# Varying an antibody Fv against a DUF2188 protein

The target is a DUF2188 domain-containing protein from Alphaproteobacteria.

Target sequence: MTARYMVGIKTNGKTSSVTVDAEDALIAALKAKQMNPAAAITYVRKHNVRGDRRHPHLEVSRDEPASTRRR

Starting Fv, numbered sequentially along each chain: VH: QVQLVQSGAEVKKPGSSVKVSCKASGYTSPFAIYHWVRQAPGQGLEWMGIILVALGLTYYNQRFKGRVTITADESTSTAYMELSSLRSEDTAVYYCARASDTTPFPYYWGQGTLVTVSS VL: DIVMTQTPLSLSVTPGQPASISCRSSQSLVFPNGIILLHWYLQKPGQSPQLLIYKASNRASGVPDRFSGSGSGTDFTLKISRVEAEDVGVYYCMQDYPLPFTFGQGTKLEIK

A model of the two together, with the target as the first chain:
Amino acid sequence: MTARYMVGIKTNGKTSSVTVDAEDALIAALKAKQMNPAAAITYVRKHNVRGDRRHPHLEVSRDEPASTRRR
Amino acid sequence: QVQLVQSGAEVKKPGSSVKVSCKASGYTSPFAIYHWVRQAPGQGLEWMGIILVALGLTYYNQRFKGRVTITADESTSTAYMELSSLRSEDTAVYYCARASDTTPFPYYWGQGTLVTVSS
Amino acid sequence: DIVMTQTPLSLSVTPGQPASISCRSSQSLVFPNGIILLHWYLQKPGQSPQLLIYKASNRASGVPDRFSGSGSGTDFTLKISRVEAEDVGVYYCMQDYPLPFTFGQGTKLEIK
């Protein structure tokens, strides 16, 4: 079972983050390191996509175009 | 450019625990990844686990789960591995290793620590 | 767990002759960004392991160009074009994704 993680990276003094799906925080950090070899991993934070009570109806197809909505 | 020096050889009785230290010196970065790998006499390398020090995240090979604990002390640049409930088949050389700044795999290796478990 | 299978487990080589060591993984070692997560280590007699080849084909610092690595997917090869006495030891392939990390059984190289 995978979850979405936000992984902090620092490369050449610049900080940013990447989003990684992984089974746990350590796997997320290692995936981020493999994709960004020069980066230092500064944090890993679980991002709860399905458990967000403010958005209980979010679909797995959140990237569906606005054409499916009247806008 | 990184040197890893491990604690000395140990002789242990079955059922006890051992804690091996691994001190890093030379250029080190804040993103430290340590591995522990063991080698029984005449046998191959066996990966035991990993620690991402700054994050405090560990993973233990399930073959050792429940008996292995990996920790680190940032202030002394030292990693530790503790193996509990020792058995005679735990007799091995225990290596620490450290990743480079750009890789997660073992790059720098300690000299190894012989742990002998005898009844 | 990914099983790493080396062949042969032992070989004896006349100095100056080539040697070839195979490593097969139970799953593909190609990461989504195309990098190959297969590495080779050499353990000389009485020494700690040392990195020889990383990411299938890249020589580590100080490794002579007679060593080369190739392969992708599940089949990998380490070649020594001309074996020298200092090449004796045990060669291990290793993968670093997914967890747990795993080594091959080792291939012992001797001079005959």

All structures and binding effects described here are computer predictions, not measurements.

## Step 1: heavy Ala54Asn

Heavy Ala54, in CDR-H2, has no consistent contact with the target. With asparagine there, the design is predicted to bind better and becomes the baseline. The Fv repositions, and Asn54 hydrogen-bonds to the backbone of target Ile41. The amide probably helps by offering that strand a polar partner, which a methyl group cannot.

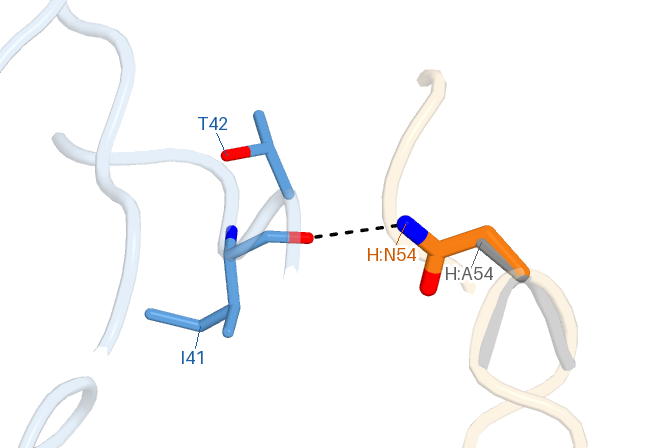
Heavy Ala54Asn near target Ile41 and Thr42 (blue), with the old binder overlaid on the new pose, the old side chain gray and the new one orange. In every panel, a dashed line is a polar contact in that particular model; a bond that most other predictions lack is treated as absent in the text.

## Step 2: heavy Phe31Thr + heavy Tyr59Arg + light Ile35Met

Heavy Phe31, in CDR-H1, rests against target Lys33, Ala40 and Ile41. Heavy Tyr59 touches target Leu26, and light Ile35 meets target Gln34. Predicted binding is essentially unchanged, so the baseline stays.

In an altered pose, Thr31 hydrogen-bonds to the target's Ile41 backbone, Arg59 forms a salt bridge with target Asp24, and Met35 still meets Gln34. Packing is gained in some places and lost in others, so the effects may cancel.

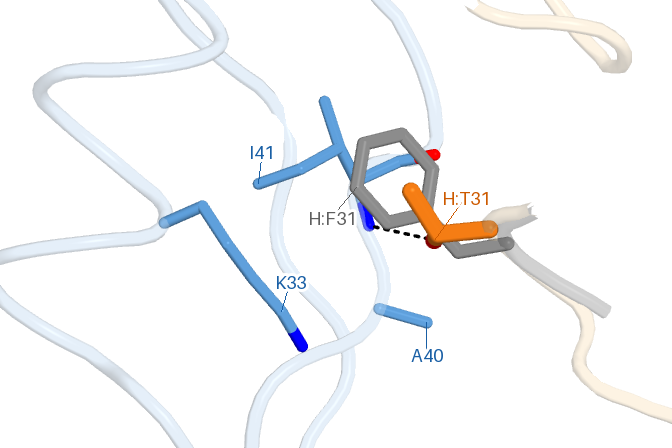
Heavy Phe31Thr with target Lys33, Ala40 and Ile41.

## Step 3: heavy Leu57Trp

Heavy Leu57, in CDR-H2, lies against the target's helical Ala25 and Leu26, as well as Asp63. Tryptophan is predicted to bind far worse and is dropped. The variant cannot be placed reliably on the target, so its contacts are unknown, but the indole may be too large for this spot.

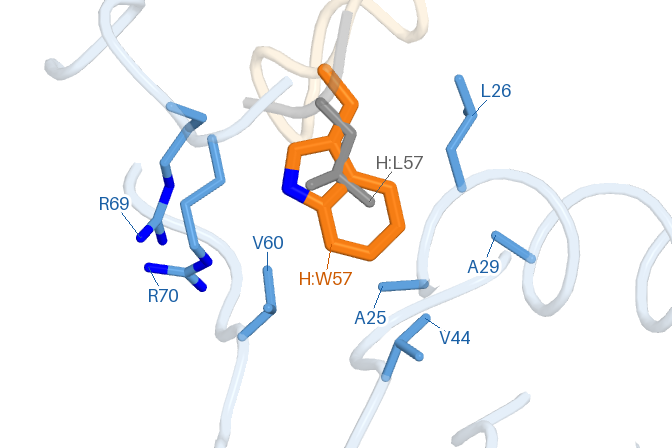
Heavy Leu57Trp with target residues including Ala25, Leu26, Ala29 and Val44.

## Step 4: light Phe31Leu

In CDR-L1, light Phe31 covers target Lys31, Gln34 and Met35. The leucine variant ranks lower and is set aside. Leu31 misses Lys31, the Fv moves, and target Gln34 loses its contact with light Ile35 and a hydrogen bond from light Asp96. The broad ring seems to steady the light chain against this helix.

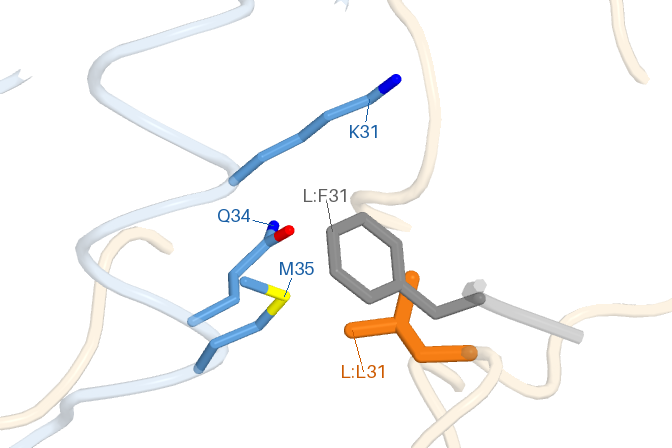
Light Phe31Leu beside target Lys31, Gln34 and Met35.

## Step 5: light Ile35Leu

Light Ile35, also in CDR-L1, leans on target Gln34. Swapping it for leucine leaves predicted binding about the same, and isoleucine stays. Leu35 only grazes Gln34, which suggests that close packing here contributes little.

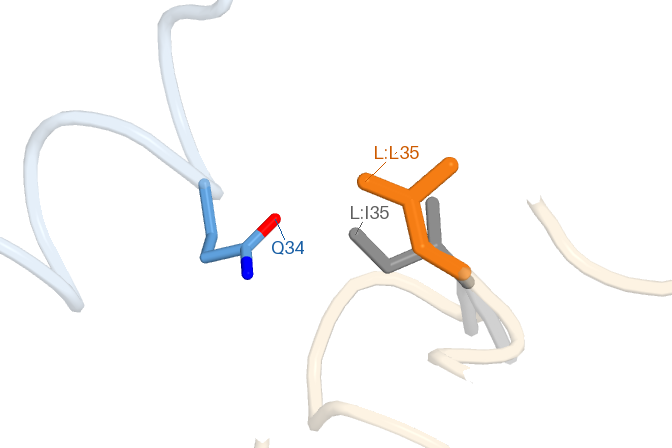
Light Ile35Leu next to target Gln34.

## Step 6: light Phe101Tyr

Light Phe101, in CDR-L3, makes glancing contact with target Leu30. Tyrosine is predicted to boost binding and joins the baseline. It adds a hydroxyl to the ring but touches Leu30 just as faintly, so the contacts do not explain the gain.

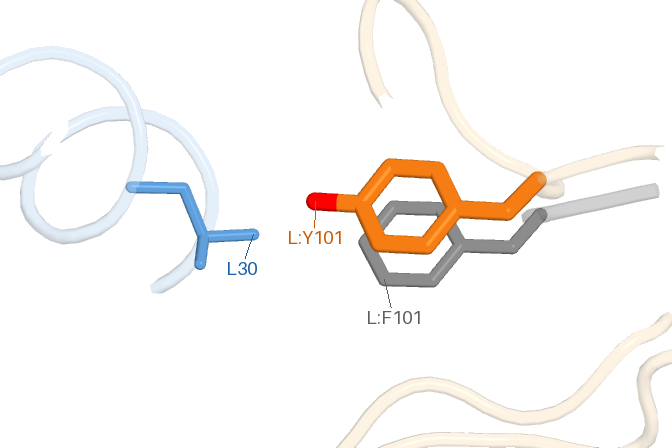
Light Phe101Tyr with target Leu30.

## Step 7: light Leu99Ile

Light Leu99, in CDR-L3, brushes target Leu26, Ile27 and Leu30. Isoleucine ranks about level with it and is not adopted. Ile99 settles against Ile27, and an aliphatic side chain of the same size apparently serves this hydrophobic helix face equally well.

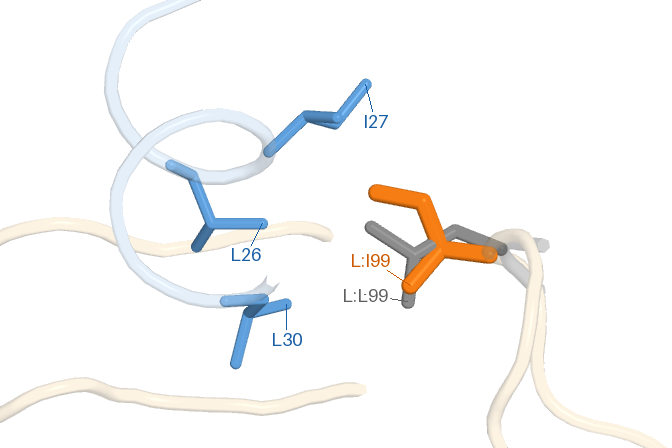
Light Leu99Ile facing target Leu26, Ile27 and Leu30.

## Step 8: light Leu99Tyr

The same leucine, loosely touching target Leu26, Ile27 and Leu30, now becomes tyrosine. This design is expected to be a much weaker binder, and leucine stays.

Tyr99 contacts those residues more firmly and hydrogen-bonds to target Asp24, while heavy Leu55 loses target Ile41. That hardly accounts for so large a drop, though fitting the ring in may strain the wider interface.

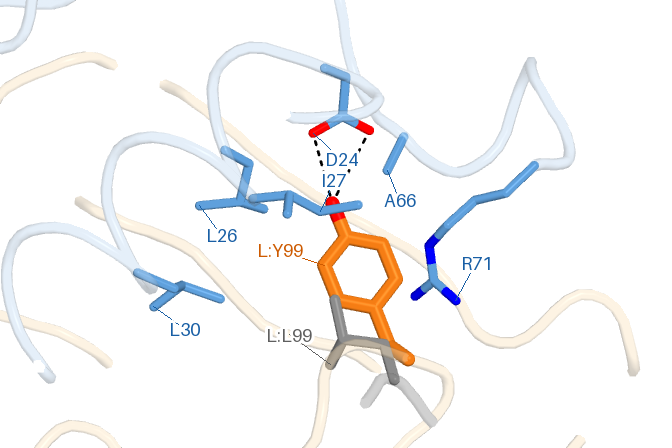
Light Leu99Tyr with target residues including Asp24, Leu26, Ile27 and Leu30.

## Step 9: heavy Asn54Ala + heavy Leu57Met + light Leu99Pro

Heavy Asn54 bonds to the target's Ile41 backbone, heavy Leu57 touches target Ala25 and Leu26, and light Leu99 skims the same helix. Predicted binding is reduced, and the baseline holds.

Met57 additionally reaches target Val44 and Pro99 meets target Leu30, but Ala54 gives up the hydrogen bond. Given step 1, that reversal probably contributes to the loss. The separate effects of the other changes are unknown.

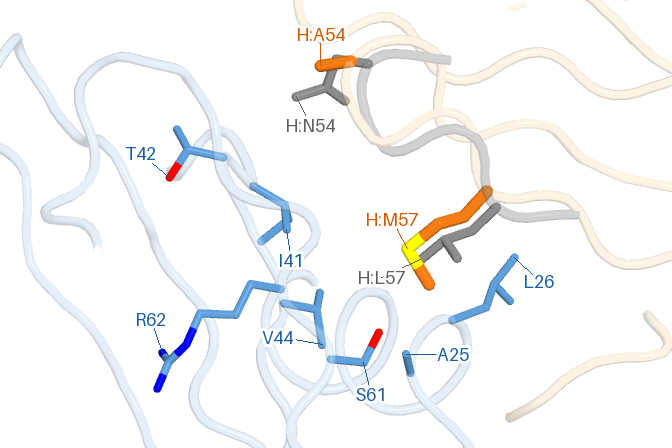
Heavy Leu57Met and Asn54Ala with target residues including Ala25, Leu26, Ile41 and Val44.

## Step 10: light Phe31Met

Methionine replaces the light Phe31 ring that spans target Lys31, Gln34 and Met35. The change is predicted to diminish binding and is discarded. Met31 keeps only Gln34, which loses its contacts with light Asn33 and Ile35. As with leucine, hydrophobicity alone seems a poor substitute for a flat aromatic surface.

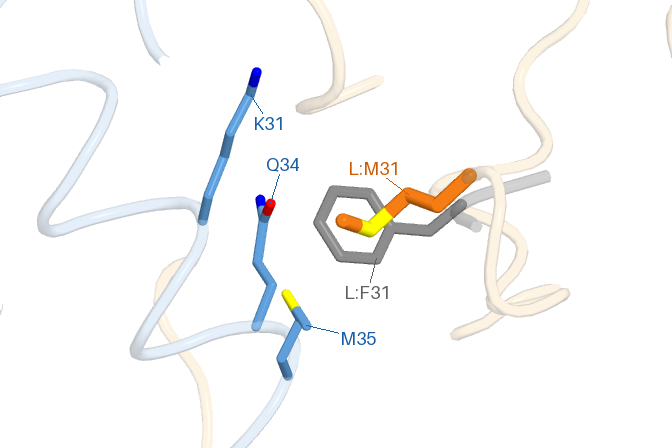
Light Phe31Met beside target Lys31, Gln34 and Met35.

## Step 11: heavy Phe31Val + heavy Thr102Gln + light Asp96Leu

Heavy Phe31 contacts target Lys33, Ala40 and Ile41, while heavy Thr102 in CDR-H3 grazes target Lys33, Pro37 and Ala38. Light Asp96, in CDR-L3, hydrogen-bonds to target Gln34 through both backbone and side chain. The combination ranks far lower and is not kept.

Val31 retains only Ala40, Gln102 sits against Ala38, and Leu96 preserves only the backbone bond. Reduced packing and the loss of a polar partner for Gln34 are both plausible causes, but this step cannot separate them.

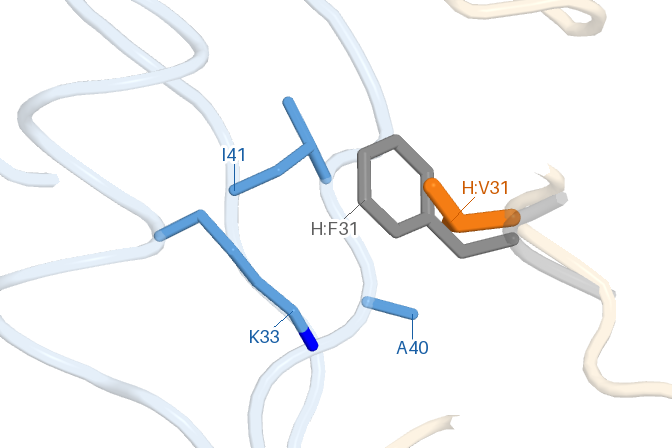
Heavy Phe31Val with target Lys33, Ala40 and Ile41.

## Step 12: heavy Thr58Val

Heavy Thr58, in CDR-H2, lies just within reach of target Leu26. Predicted binding is about the same with valine, so threonine remains. Although the Fv sits differently, Val58 is equally peripheral, suggesting that the hydroxyl matters little.

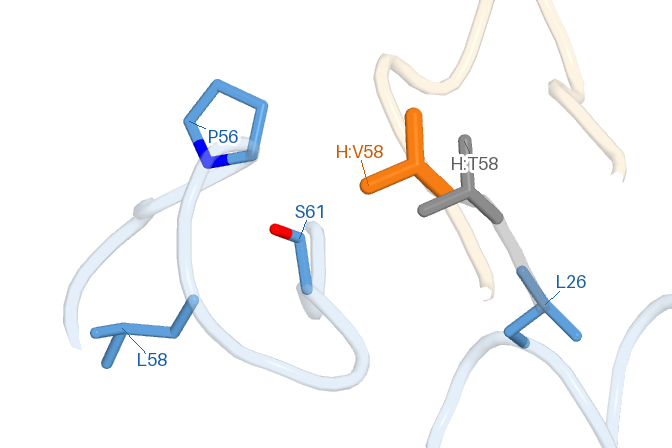
Heavy Thr58Val with target Leu26, Pro56, Leu58 and Ser61.

## Step 13: heavy Leu52Met + heavy Pro104Val + light Pro98Gln

Heavy Leu52 in CDR-H2 touches target Leu26 and Leu30, and heavy Pro104 in CDR-H3 touches target Lys33 and Gln34. Light Pro98, in CDR-L3, has no lasting target contact. Predicted binding is improved, and all three changes enter the baseline.

Met52 keeps the old contacts and adds target Ala29 and Ile41, bridging helix and strand. Val104 adds Leu30, while Gln98 stays unengaged. Light Asn33 also gains a hydrogen bond to the backbone of target Met35, though heavy Leu55 and light Ile35 lose contacts. Fuller packing around the helix may explain the gain, but no single change can take the credit.

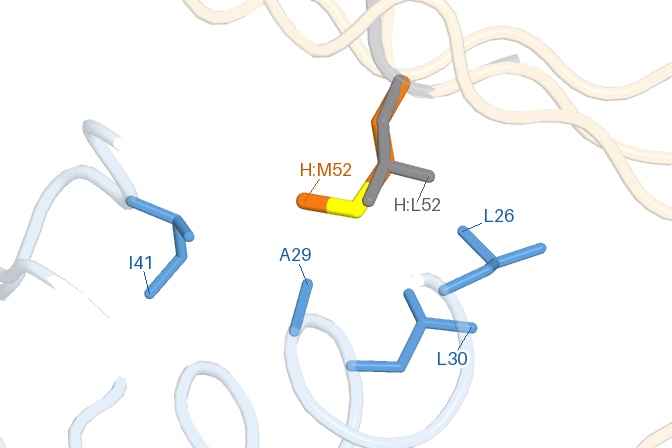
Heavy Leu52Met among target Leu26, Ala29, Leu30 and Ile41.

## Step 14: heavy Val104Leu

Heavy Val104 nestles against target Leu30, Lys33 and Gln34. Leucine is predicted to bind about equally well, and valine stays. Leu104 lets go of Lys33, while other heavy-chain contacts come and go. The extra carbon appears to redistribute packing without improving it.

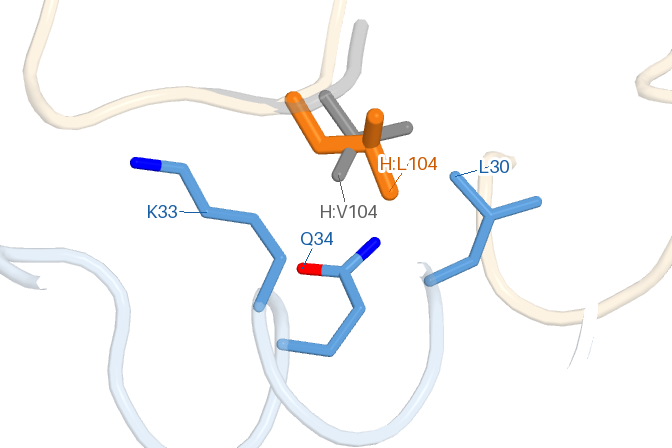
Heavy Val104Leu with target Leu30, Lys33 and Gln34.

## Step 15: heavy Asp101Ser

Heavy Asp101, in CDR-H3, uses its backbone to hydrogen-bond to target Lys33. The serine variant ranks about the same, leaving the baseline in place. The bond survives, so the negative charge seems dispensable.

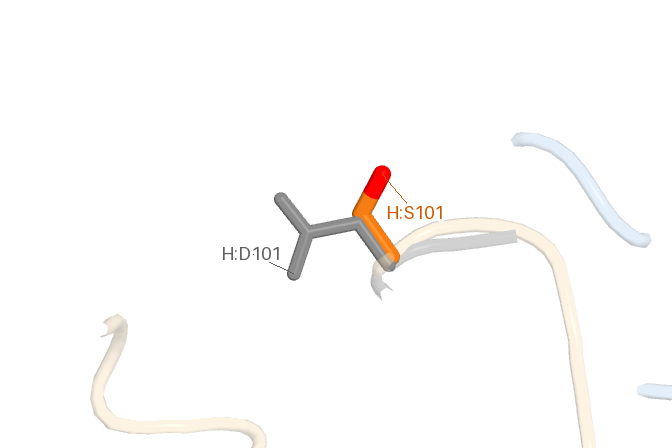
Heavy Asp101Ser, with no target residue near enough to show.

## Step 16: heavy Asp101Leu

Hydrophobic leucine now replaces that aspartate, whose main chain bonds to target Lys33. Predicted binding is again effectively unchanged, and aspartate is retained. Leu101 makes the same bond, suggesting that backbone placement matters more here than side-chain chemistry.

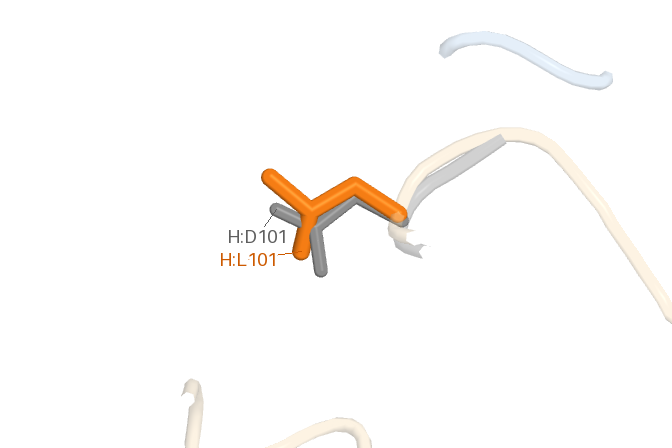
Heavy Asp101Leu, without any target residue in drawing range.

## Step 17: light Leu99Trp

In the current baseline, light Leu99 rests on target Leu30. Tryptophan is predicted to diminish binding sharply and is dropped.

Trp99 reaches target Leu26, Ile27, Leu30 and Arg70, but the Fv is displaced and light Asn33 loses its hydrogen bonds to the backbone of target Gln34 and Met35. As with tyrosine, a bulky ring seems to gain local contact at the expense of the fit elsewhere.

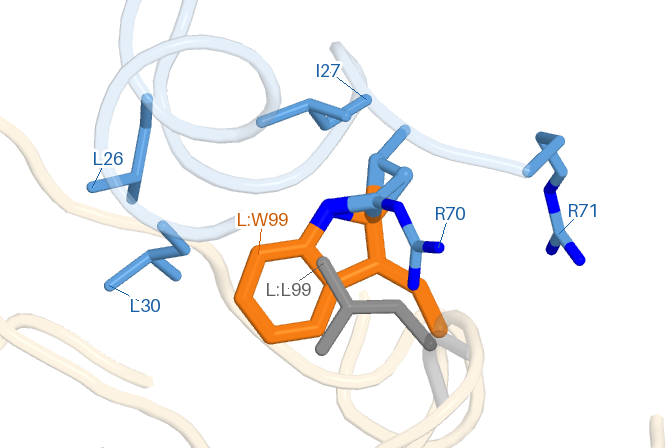
Light Leu99Trp with target Leu26, Ile27, Leu30, Arg70 and Arg71.

## Step 18: heavy Asn54Asp + heavy Leu57Val + heavy Tyr59Lys

Within CDR-H2, Asn54 bonds to the target's Ile41 backbone, Leu57 contacts target Ala25 and Leu26, and Tyr59 brushes Leu26. The variant is expected to be a weaker binder and is not carried forward.

Lys59 forms a salt bridge with target Asp24, but Asp54 loses the hydrogen bond, Val57 misses Ala25, and heavy Met52 leaves Ile41. One possible cause is that a charged aspartate side chain cannot donate a hydrogen bond as asparagine can, though reduced packing may also count.

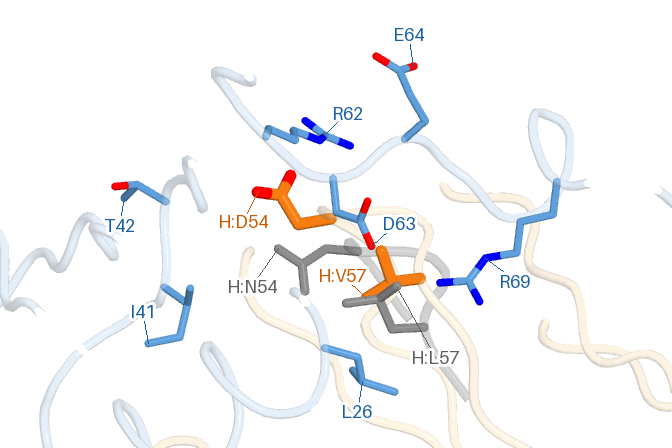
Heavy Asn54Asp and Leu57Val with target residues including Leu26, Ile41 and Arg62.

## The best design

The step 13 design is the overall best and ranks far higher than the start, with a confidently predicted interface. It carries heavy Leu52Met + Ala54Asn + Pro104Val and light Pro98Gln + Phe101Tyr.

Final sequence: VH: QVQLVQSGAEVKKPGSSVKVSCKASGYTSPFAIYHWVRQAPGQGLEWMGIIMVNLGLTYYNQRFKGRVTITADESTSTAYMELSSLRSEDTAVYYCARASDTTVFPYYWGQGTLVTVSS VL: DIVMTQTPLSLSVTPGQPASISCRSSQSLVFPNGIILLHWYLQKPGQSPQLLIYKASNRASGVPDRFSGSGSGTDFTLKISRVEAEDVGVYYCMQDYQLPYTFGQGTKLEIK

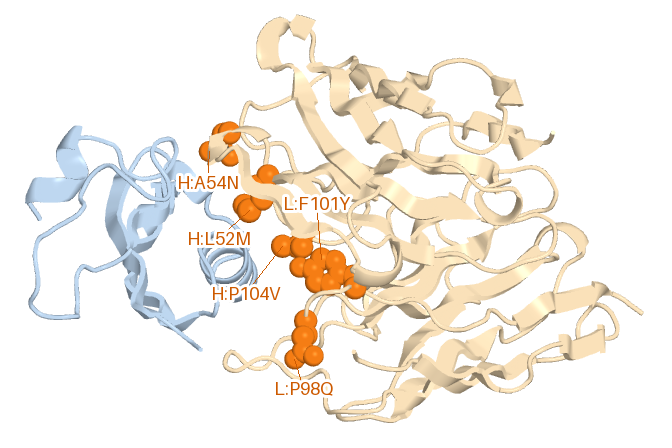
The final complex, with the target pale blue, the binder pale orange and side chains that differ from the start as orange spheres.

## What this target wants from a binder

The predictions favor medium-sized hydrophobic side chains along the target helix around Leu26 and Leu30, supplied by heavy Ile50, Met52, Leu57 and Val104 and by light Leu99. On the target's neighboring strand, they favor heavy Asn54 as a backbone partner for Ile41, flanked by heavy Phe31 and Leu55.

Around target Gln34, the preferred arrangement is an aromatic ring at light 31, with hydrogen bonds from light Asn33 and Asp96. Tyrosine outranks phenylalanine at light 101 for unclear reasons. Heavy 58, heavy 101 and light 35 tolerate the substitutions tried.

The predictions argue against large aromatics at light 99, tryptophan at heavy 57, and leucine or methionine at light 31. Combinations that remove the side-chain hydrogen bonds of heavy Asn54 or light Asp96 also rank lower, and no variant that adds a bond to target Asp24 ranks higher. New contacts seem worthwhile only when the rest of the interface still fits.